A binder for this site on DNA topoisomerase (ATP-hydrolyzing) faced a mixed chemical problem: helices and a connecting loop placed hydrophobic patches beside charged side chains and exposed backbone. Covering the former without stranding the latter was the task of a nanobody and its three binding loops, CDR1 to CDR3. Every structure and binding outcome described here was computed, not measured.

Target sequence: MIQLFVAHRHEVLIRKTKYELQQAEKRAHILEGLIIALNNLDAVIELIRGSRTPEDARNGLINNFNLSEIQAKAILDLRLQKLTGLEMDKN

Starting nanobody: QVQLQESGGGLVQAGGSLTLSCAVSGLTDDIRLIGWFRQAPGKEREFVAAISWILERTYYTDSVKGRFTISRDNAKNTVFLQMNSLKPEDTAVYYCAAEEYSLDGDYDDEDDYNYWGQGTQVTVSS

Structure prediction before any mutation:
Amino acid sequence: MIQLFVAHRHEVLIRKTKYELQQAEKRAHILEGLIIALNNLDAVIELIRGSRTPEDARNGLINNFNLSEIQAKAILDLRLQKLTGLEMDKN
Amino acid sequence: QVQLQESGGGLVQAGGSLTLSCAVSGLTDDIRLIGWFRQAPGKEREFVAAISWILERTYYTDSVKGRFTISRDNAKNTVFLQMNSLKPEDTAVYYCAAEEYSLDGDYDDEDDYNYWGQGTQVTVSS
């Protein structure tokens, strides 16, 4: 009884901790992509403005900057092509 | 396709609180924004709040700033609207909506939202 209870509580804690780690890793991966975009800001803005569709913009970002799909989607969410010289709001 | 289901509406007294939920299911890979809109009797539907799917940036109409909070559950595809300090003028049907990625969409324009829920009634009595 007590040993089975302790083993169950340990298993639940491990699963929760793994889930939280996975969420932190996903967030960090997205931020790495945003940093790449900021370091290449002019090229990224030009690419997005020259694209006819969101798919073309995503594929261009992935191919030209070696980004993942989720990183490209996050970059498009920033709407860098609409900035008028102001510093970009960081999430 | 994306499907949206609102819940949590009801009757509440002025000054009270209510939490709305929007369960998002289906193919969510192309969602950029989840927004809340509301429509009071005899009025046009108006923007309330939105949250970006990946970055979780939040947007609010002026009349709800400081009273409403939009958030997303990281473990589920669920978006919440916490409504505090409710007023009778908040009485409306509240709709959850999803916007797919576009190069020129706006967060507060209902015409840019592709998918809509059925709505949930919120009634604030004085």

Residues are numbered sequentially along each chain, without an antibody numbering scheme. Each round modified the best design so far and was compared with it.

## Round 1: Positions 55, 56, 102 and 105

The changes were leucine 55 to phenylalanine, glutamate 56 to leucine, serine 102 to aspartate and glycine 105 to phenylalanine. Leu55 had packed against target Ala74, Asp77 and Leu78, while Glu56 had no steady partner. The backbones of Ser102 and Gly105 had hydrogen-bonded to target Arg79 and Lys82, respectively.

Predicted affinity decreased sharply, and no reliable pose emerged. Added bulk may have crowded the interface, but no single change could be blamed.

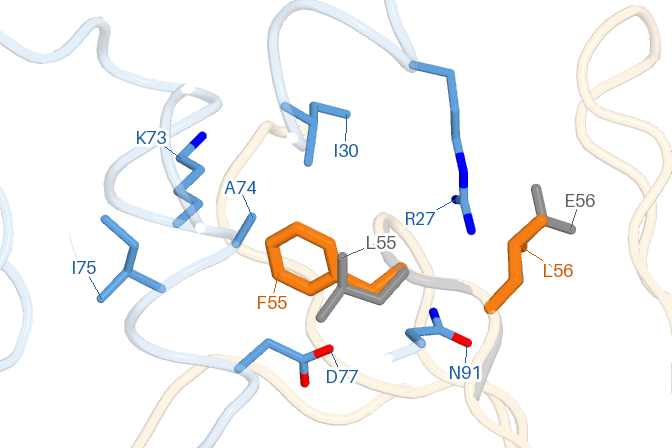
Leucine 55 to phenylalanine and glutamate 56 to leucine, overlaid on the earlier pose near target Ala74 and Asp77, with old side chains gray, new ones orange and target residues blue. Only one of the repeated predictions is pictured each time, with dashes for its possible hydrogen bonds; the text follows the consensus of the predictions, so the two can differ.

## Round 2: Positions 54 and 106

Isoleucine 54 to valine was paired with aspartate 106 to proline. Ile54 had rested on target Ile30, Ile70, Lys73 and Ala74, and Asp106 had formed a salt bridge with target Lys82.

The pair was predicted to destabilize the complex greatly, leaving its geometry uncertain. Valine offers less hydrophobic surface and proline cannot form a salt bridge; either loss could have mattered.

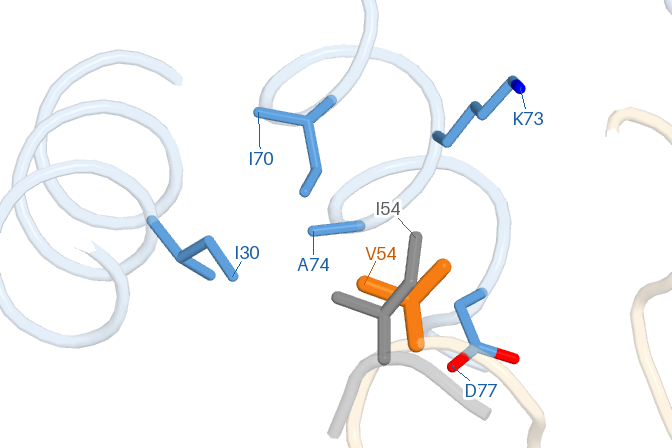
Isoleucine 54 to valine beside target Ile30, Ile70, Lys73 and Ala74.

## Round 3: Position 101

The sole change was tyrosine 101 to glutamate. The tyrosine had lain against target Lys73, Leu76 and Asp77 and hydrogen-bonded to the Lys73 backbone.

Predicted affinity increased, and Glu101 was carried forward. It packed against target Pro54 and Arg58 and formed a salt bridge with the latter, a charge pairing that apparently outweighed the ring's contacts.

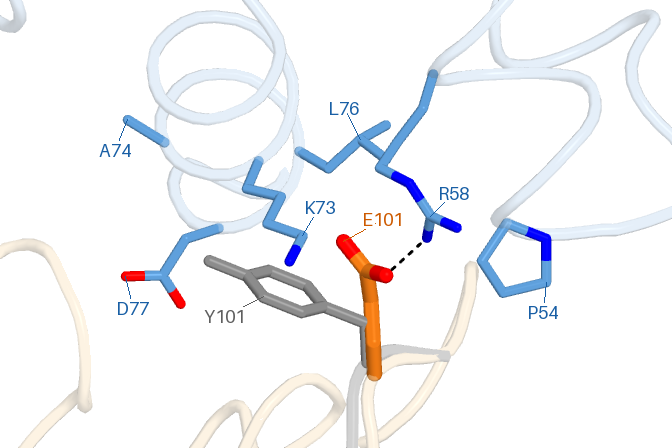
Tyrosine 101 to glutamate among target Pro54, Arg58, Lys73 and Leu76.

## Round 4: Positions 54, 59, 102 and 103

This round combined isoleucine 54 to histidine, tyrosine 59 to isoleucine, serine 102 to arginine and leucine 103 to phenylalanine. Ile54 had covered target Ile70, Lys73 and Ala74, Tyr59 had grazed target Asn91, and Ser102 had hydrogen-bonded to target Arg79. Leu103 had lain along target Ser51 to Pro54, its backbone bonded to target Gln81.

Predicted affinity fell steeply, with no dependable pose. Polar histidine on a hydrophobic patch and arginine beside another arginine were both plausible causes.

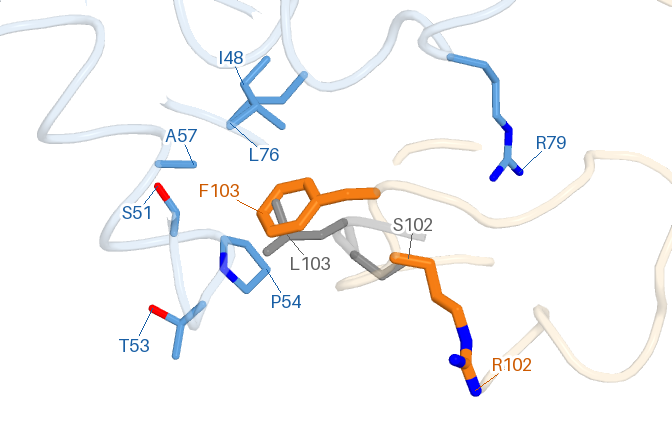
Leucine 103 to phenylalanine and serine 102 to arginine near target Thr53, Pro54 and Arg79.

## Round 5: Position 103

Next came leucine 103 to isoleucine alone, at the residue lying along target Ser51 to Pro54.

Predicted affinity was essentially unchanged, and leucine stayed. Ile103 packed against target Ile48 and Thr53 and kept the backbone bond to target Gln81, seemingly trading one set of contacts for an equivalent one.

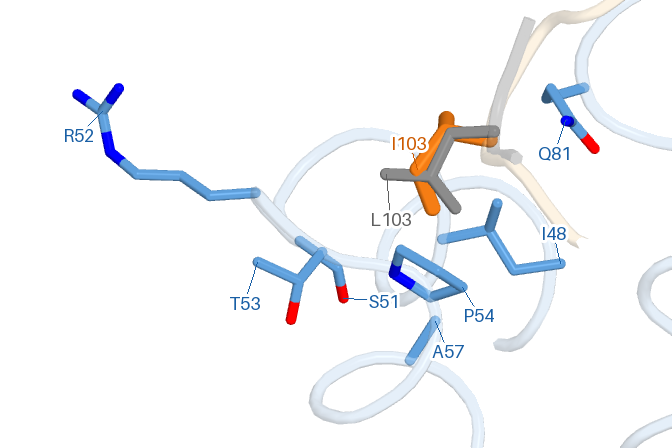
Leucine 103 to isoleucine near target Ile48, Thr53, Pro54 and Gln81.

## Round 6: Position 57

The change was arginine 57 to tyrosine. The arginine had only brushed target Asp77, Leu78 and Asn91.

Tyrosine was predicted to destabilize the complex severely, and the nanobody could not be placed with confidence. Such light contacts did not explain so large an effect.

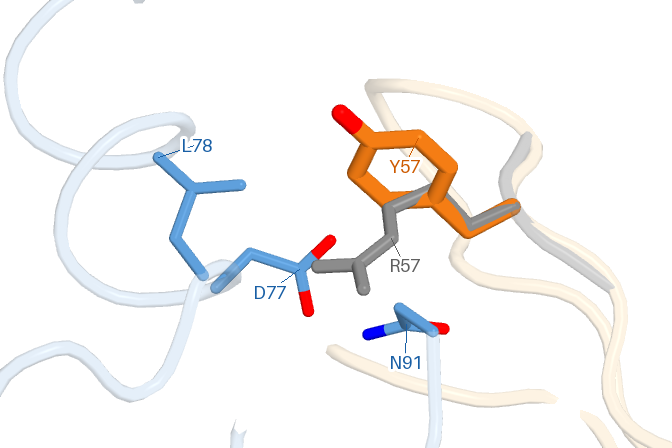
Arginine 57 to tyrosine, overlaid on the earlier pose near target Asp77, Leu78 and Asn91.

## Round 7: Positions 32, 55, 99 and 102

The changes were arginine 32 to aspartate, leucine 55 to phenylalanine, glutamate 99 to arginine and serine 102 to asparagine. Arg32 had formed a salt bridge with target Asp77 while lying against the like-charged target Arg79. Leu55 had packed around target Ala74, and Glu99 and Ser102 had both engaged Arg79.

A large decrease in predicted affinity followed, without a credible pose. The charge reversals may have turned attractions to target Asp77 and Arg79 into repulsions.

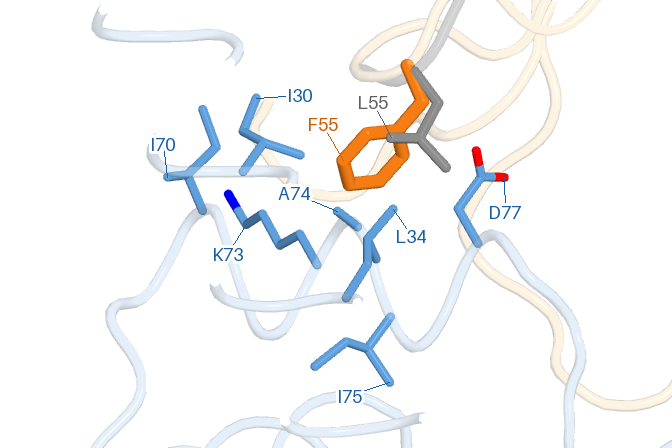
Leucine 55 to phenylalanine, overlaid on the earlier pose near target Ile30, Ala74 and Asp77.

## Round 8: Positions 59 and 99

Tyrosine 59 to phenylalanine accompanied glutamate 99 to glutamine. Tyr59 had skimmed target Asn91, and Glu99 had formed a salt bridge with target Arg79.

The pair was predicted to stabilize the complex, and both were kept. Phe59 lightly touched target Lys90 and Asn91, and Gln99 only grazed Arg79. These contacts did not explain the gain, though the salt bridge was evidently dispensable.

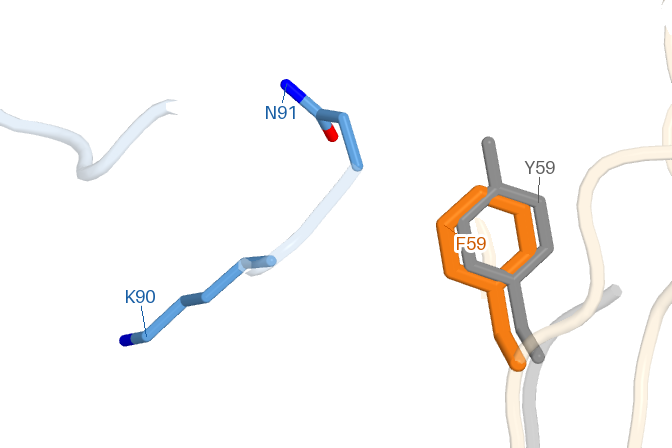
Tyrosine 59 to phenylalanine beside target Lys90 and Asn91.

## Round 9: Position 99

This round tested glutamine 99 to tyrosine, at a residue in faint contact with target Arg79.

Predicted affinity decreased greatly. Tyr99 brushed target Leu80, the pose shifted, and the nanobody's Arg32 lost its hydrogen bond to the target Asp77 backbone. The ring was probably too bulky for the original arrangement.

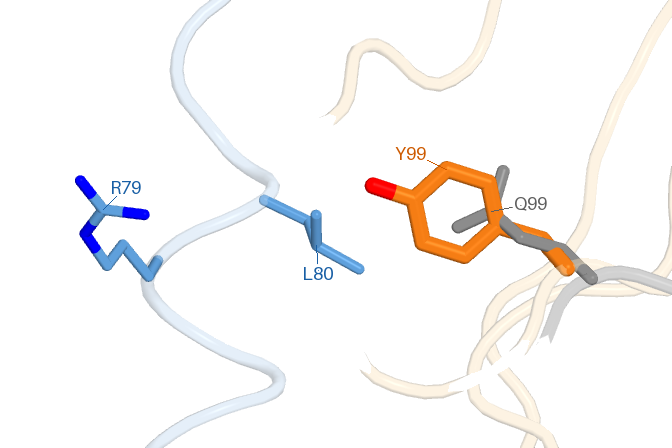
Glutamine 99 to tyrosine near target Arg79 and Leu80.

## Round 10: Positions 57, 101, 103 and 105

The changes were arginine 57 to asparagine, glutamate 101 to tyrosine, leucine 103 to valine and glycine 105 to tyrosine. Arg57 had contacted target Leu78 and Asn91, Glu101 had paired with target Arg58, and Leu103 had covered target Ser51, Thr53 and Pro54. The Gly105 backbone had bonded to target Arg79.

The set was predicted to destabilize the complex strongly, and no clear pose remained. Undoing round 3 probably contributed, although its share was unknown.

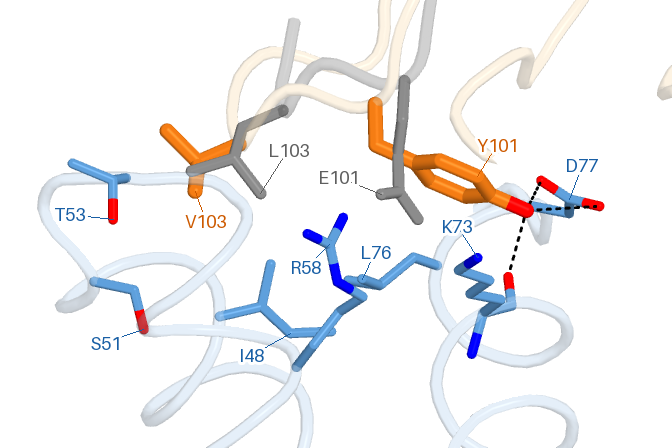
Leucine 103 to valine and glutamate 101 to tyrosine near target Thr53, Arg58 and Leu76.

## Round 11: Positions 59 and 103 to 105

Phenylalanine 59 to glycine joined leucine 103 to aspartate, aspartate 104 to leucine and glycine 105 to aspartate. Phe59 had grazed target Lys90 and Asn91. The backbones of Leu103, Asp104 and Gly105 had bonded to target Gln81, Lys82 and Arg79, respectively.

Predicted affinity dropped heavily. The pose shifted and those backbone bonds vanished, although Asp103 still met target Pro54. The altered CDR3 probably no longer matched the target's loop.

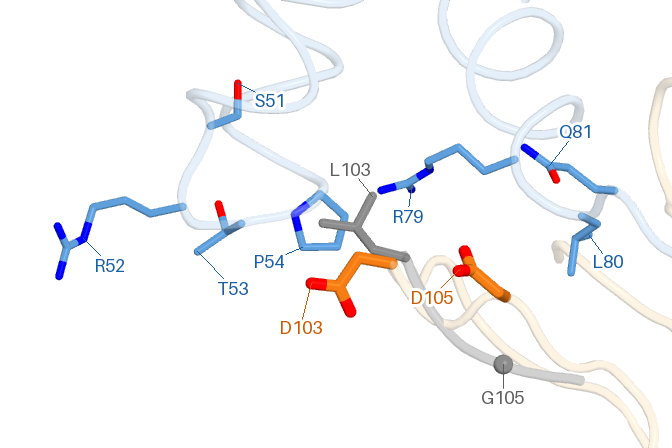
Leucine 103 to aspartate and glycine 105 to aspartate near target Pro54, Arg79 and Gln81.

## Round 12: Positions 32 and 101 to 103

This round introduced arginine 32 to asparagine, glutamate 101 to phenylalanine, serine 102 to alanine and leucine 103 to glycine. The old residues had engaged target Asp77, Arg58, Arg79 and Pro54, respectively, among others.

The predicted decrease in affinity was large, and the pose was unresolved. Stripping away salt bridges, hydrogen bonding and hydrophobic packing together probably left too little anchorage.

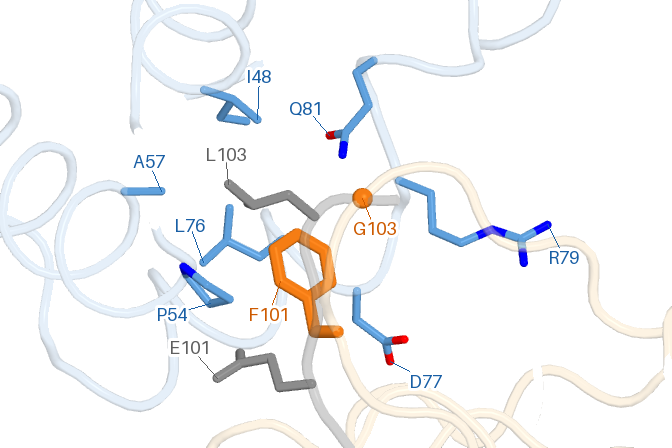
Leucine 103 to glycine and glutamate 101 to phenylalanine near target Pro54, Leu76 and Arg79.

## Round 13: Positions 32, 33, 52 and 57

The changes were arginine 32 to serine, leucine 33 to alanine, serine 52 to threonine and arginine 57 to isoleucine. Arg32 had bridged to target Asp77 while pressing against target Arg79, and Leu33 had no steady partner. Ser52 had hydrogen-bonded to Asp77, and Arg57 had contacted target Leu78 and Asn91.

Predicted affinity increased, and all four were carried forward. Ser32 hydrogen-bonded to target Asp77 and Arg79, while Thr52 and Ile57 made only glancing contacts. Binder Gln99 gained a bond to Arg79, Tyr107 one to the Asp77 backbone, and Ile54 again reached target Ile30. Relief of repulsion near Arg79 was a plausible reason, though this round isolated no change.

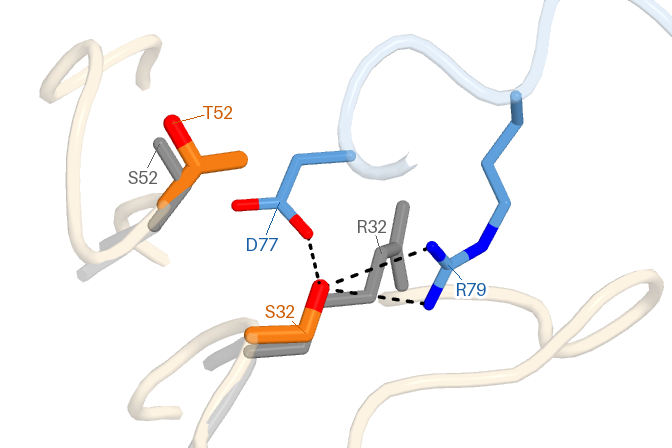
Arginine 32 to serine and serine 52 to threonine beside target Asp77 and Arg79.

## Round 14: Positions 32 and 101

Serine 32 to arginine was combined with glutamate 101 to phenylalanine. Ser32 had bonded to target Asp77 and Arg79, and Glu101 had packed against target Pro54 and Leu76 while pairing with target Arg58.

Together they were predicted to destabilize the complex markedly. Phe101 kept the packing but lost the salt bridge, and Arg32 pressed against Arg79, which lost its side-chain bonding to binder Gln99 and Ser102. Either change could have been responsible.

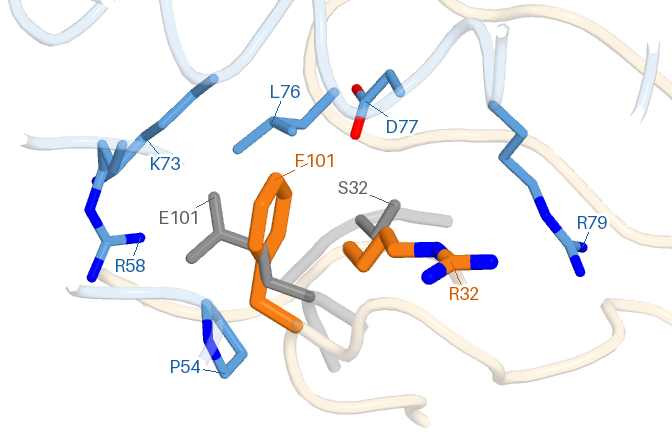
Glutamate 101 to phenylalanine and serine 32 to arginine near target Arg58, Asp77 and Arg79.

## Round 15: Positions 103 and 107

The changes were leucine 103 to methionine and tyrosine 107 to serine. Leu103 had covered target Thr53 and Pro54. Tyr107 had packed against target Arg79 and hydrogen-bonded to it and to the target Asp77 backbone.

Predicted affinity decreased sharply. Met103 additionally reached target Ile48 and Ala57, but Ser107 scarcely touched Arg79, and binder Ser32 lost its bond to Asp77. Removing the tyrosine seemed the likelier cause, although it was not tested alone.

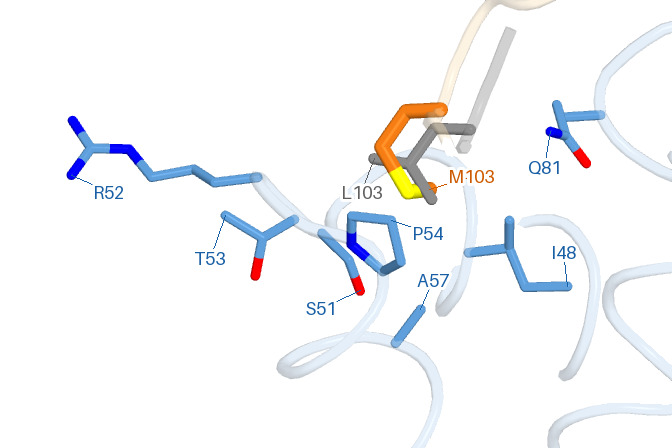
Leucine 103 to methionine among target Ile48, Thr53, Pro54 and Ala57.

## Round 16: Positions 29 and 105

Aspartate 29 to tryptophan came with glycine 105 to aspartate. Their backbones had bonded to target Lys73 and Arg79, respectively.

Predicted affinity decreased. Both bonds survived, and the Asp105 backbone also reached target Lys82, but binder Ser102 lost its side-chain bond to Arg79. That loss may have contributed, though the contacts gave no firm explanation.

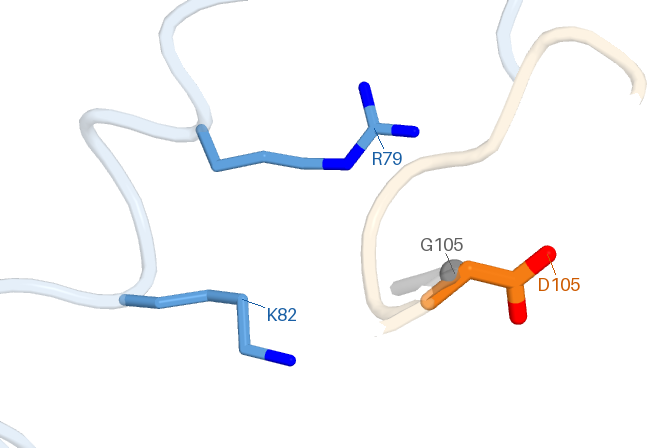
Glycine 105 to aspartate beside target Arg79 and Lys82.

## Round 17: Position 32

Serine 32 to arginine was tested alone, replacing the residue that had hydrogen-bonded to target Asp77 and Arg79.

The change was predicted to destabilize the complex greatly. Arg32 formed a salt bridge with Asp77, and binder Asp106 gained one with Arg79, but Gln99 and Ser102 lost side-chain bonding to Arg79 and Ile54 left target Ile30. Earlier designs had accommodated Arg32, but here its bulk and charge probably disrupted the network around Arg79. It could therefore have accounted for round 14 without Phe101.

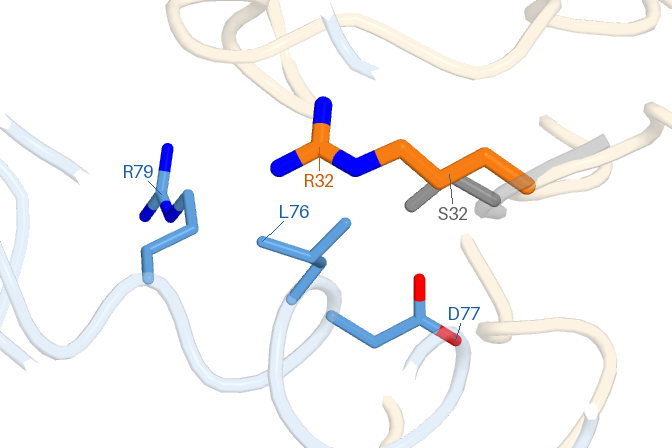
Serine 32 to arginine near target Leu76, Asp77 and Arg79.

## The resulting design

The round 13 design, which also carried the changes from rounds 3 and 8, was the best overall. Its modelled interface was confident, and its predicted affinity was far higher than at the start.

Final nanobody: QVQLQESGGGLVQAGGSLTLSCAVSGLTDDISAIGWFRQAPGKEREFVAAITWILEITFYTDSVKGRFTISRDNAKNTVFLQMNSLKPEDTAVYYCAAQEESLDGDYDDEDDYNYWGQGTQVTVSS

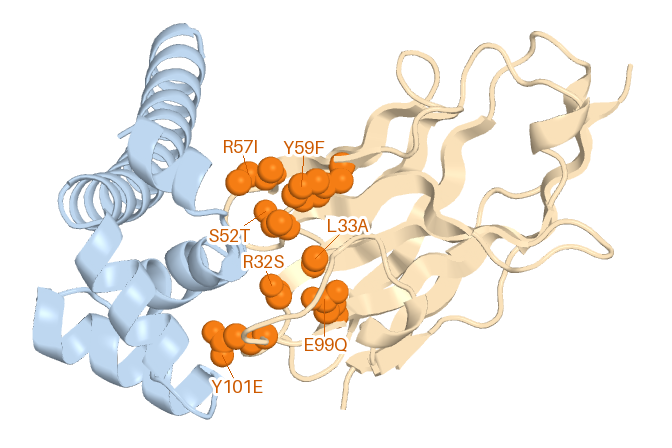
The final complex, with the target pale blue, the nanobody pale orange and side chains that differ from the start as orange spheres.

The predictions favored neutral hydrogen-bonding partners around target Asp77 and Arg79: a small serine at binder position 32, supported by Gln99, Ser102 and Tyr107. Acidic side chains suited the flanks, with Glu101 meeting target Arg58 and Asp106 meeting target Lys82. Aliphatic Ile54 and Leu55 covered the patch around target Ala74, and leucine or isoleucine served at 103, near target Thr53. The backbone of binder residues 102 to 105 held target Arg79, Gln81 and Lys82.

The clearest things to avoid, according to the predictions, were arginine at binder position 32 once that network had formed, and tyrosine at 57, 99 or 101. Combinations that replaced Ile54, Leu55, Ser102, Gly105 or Tyr107 also lowered predicted affinity, though the cost of each replacement alone remained unknown.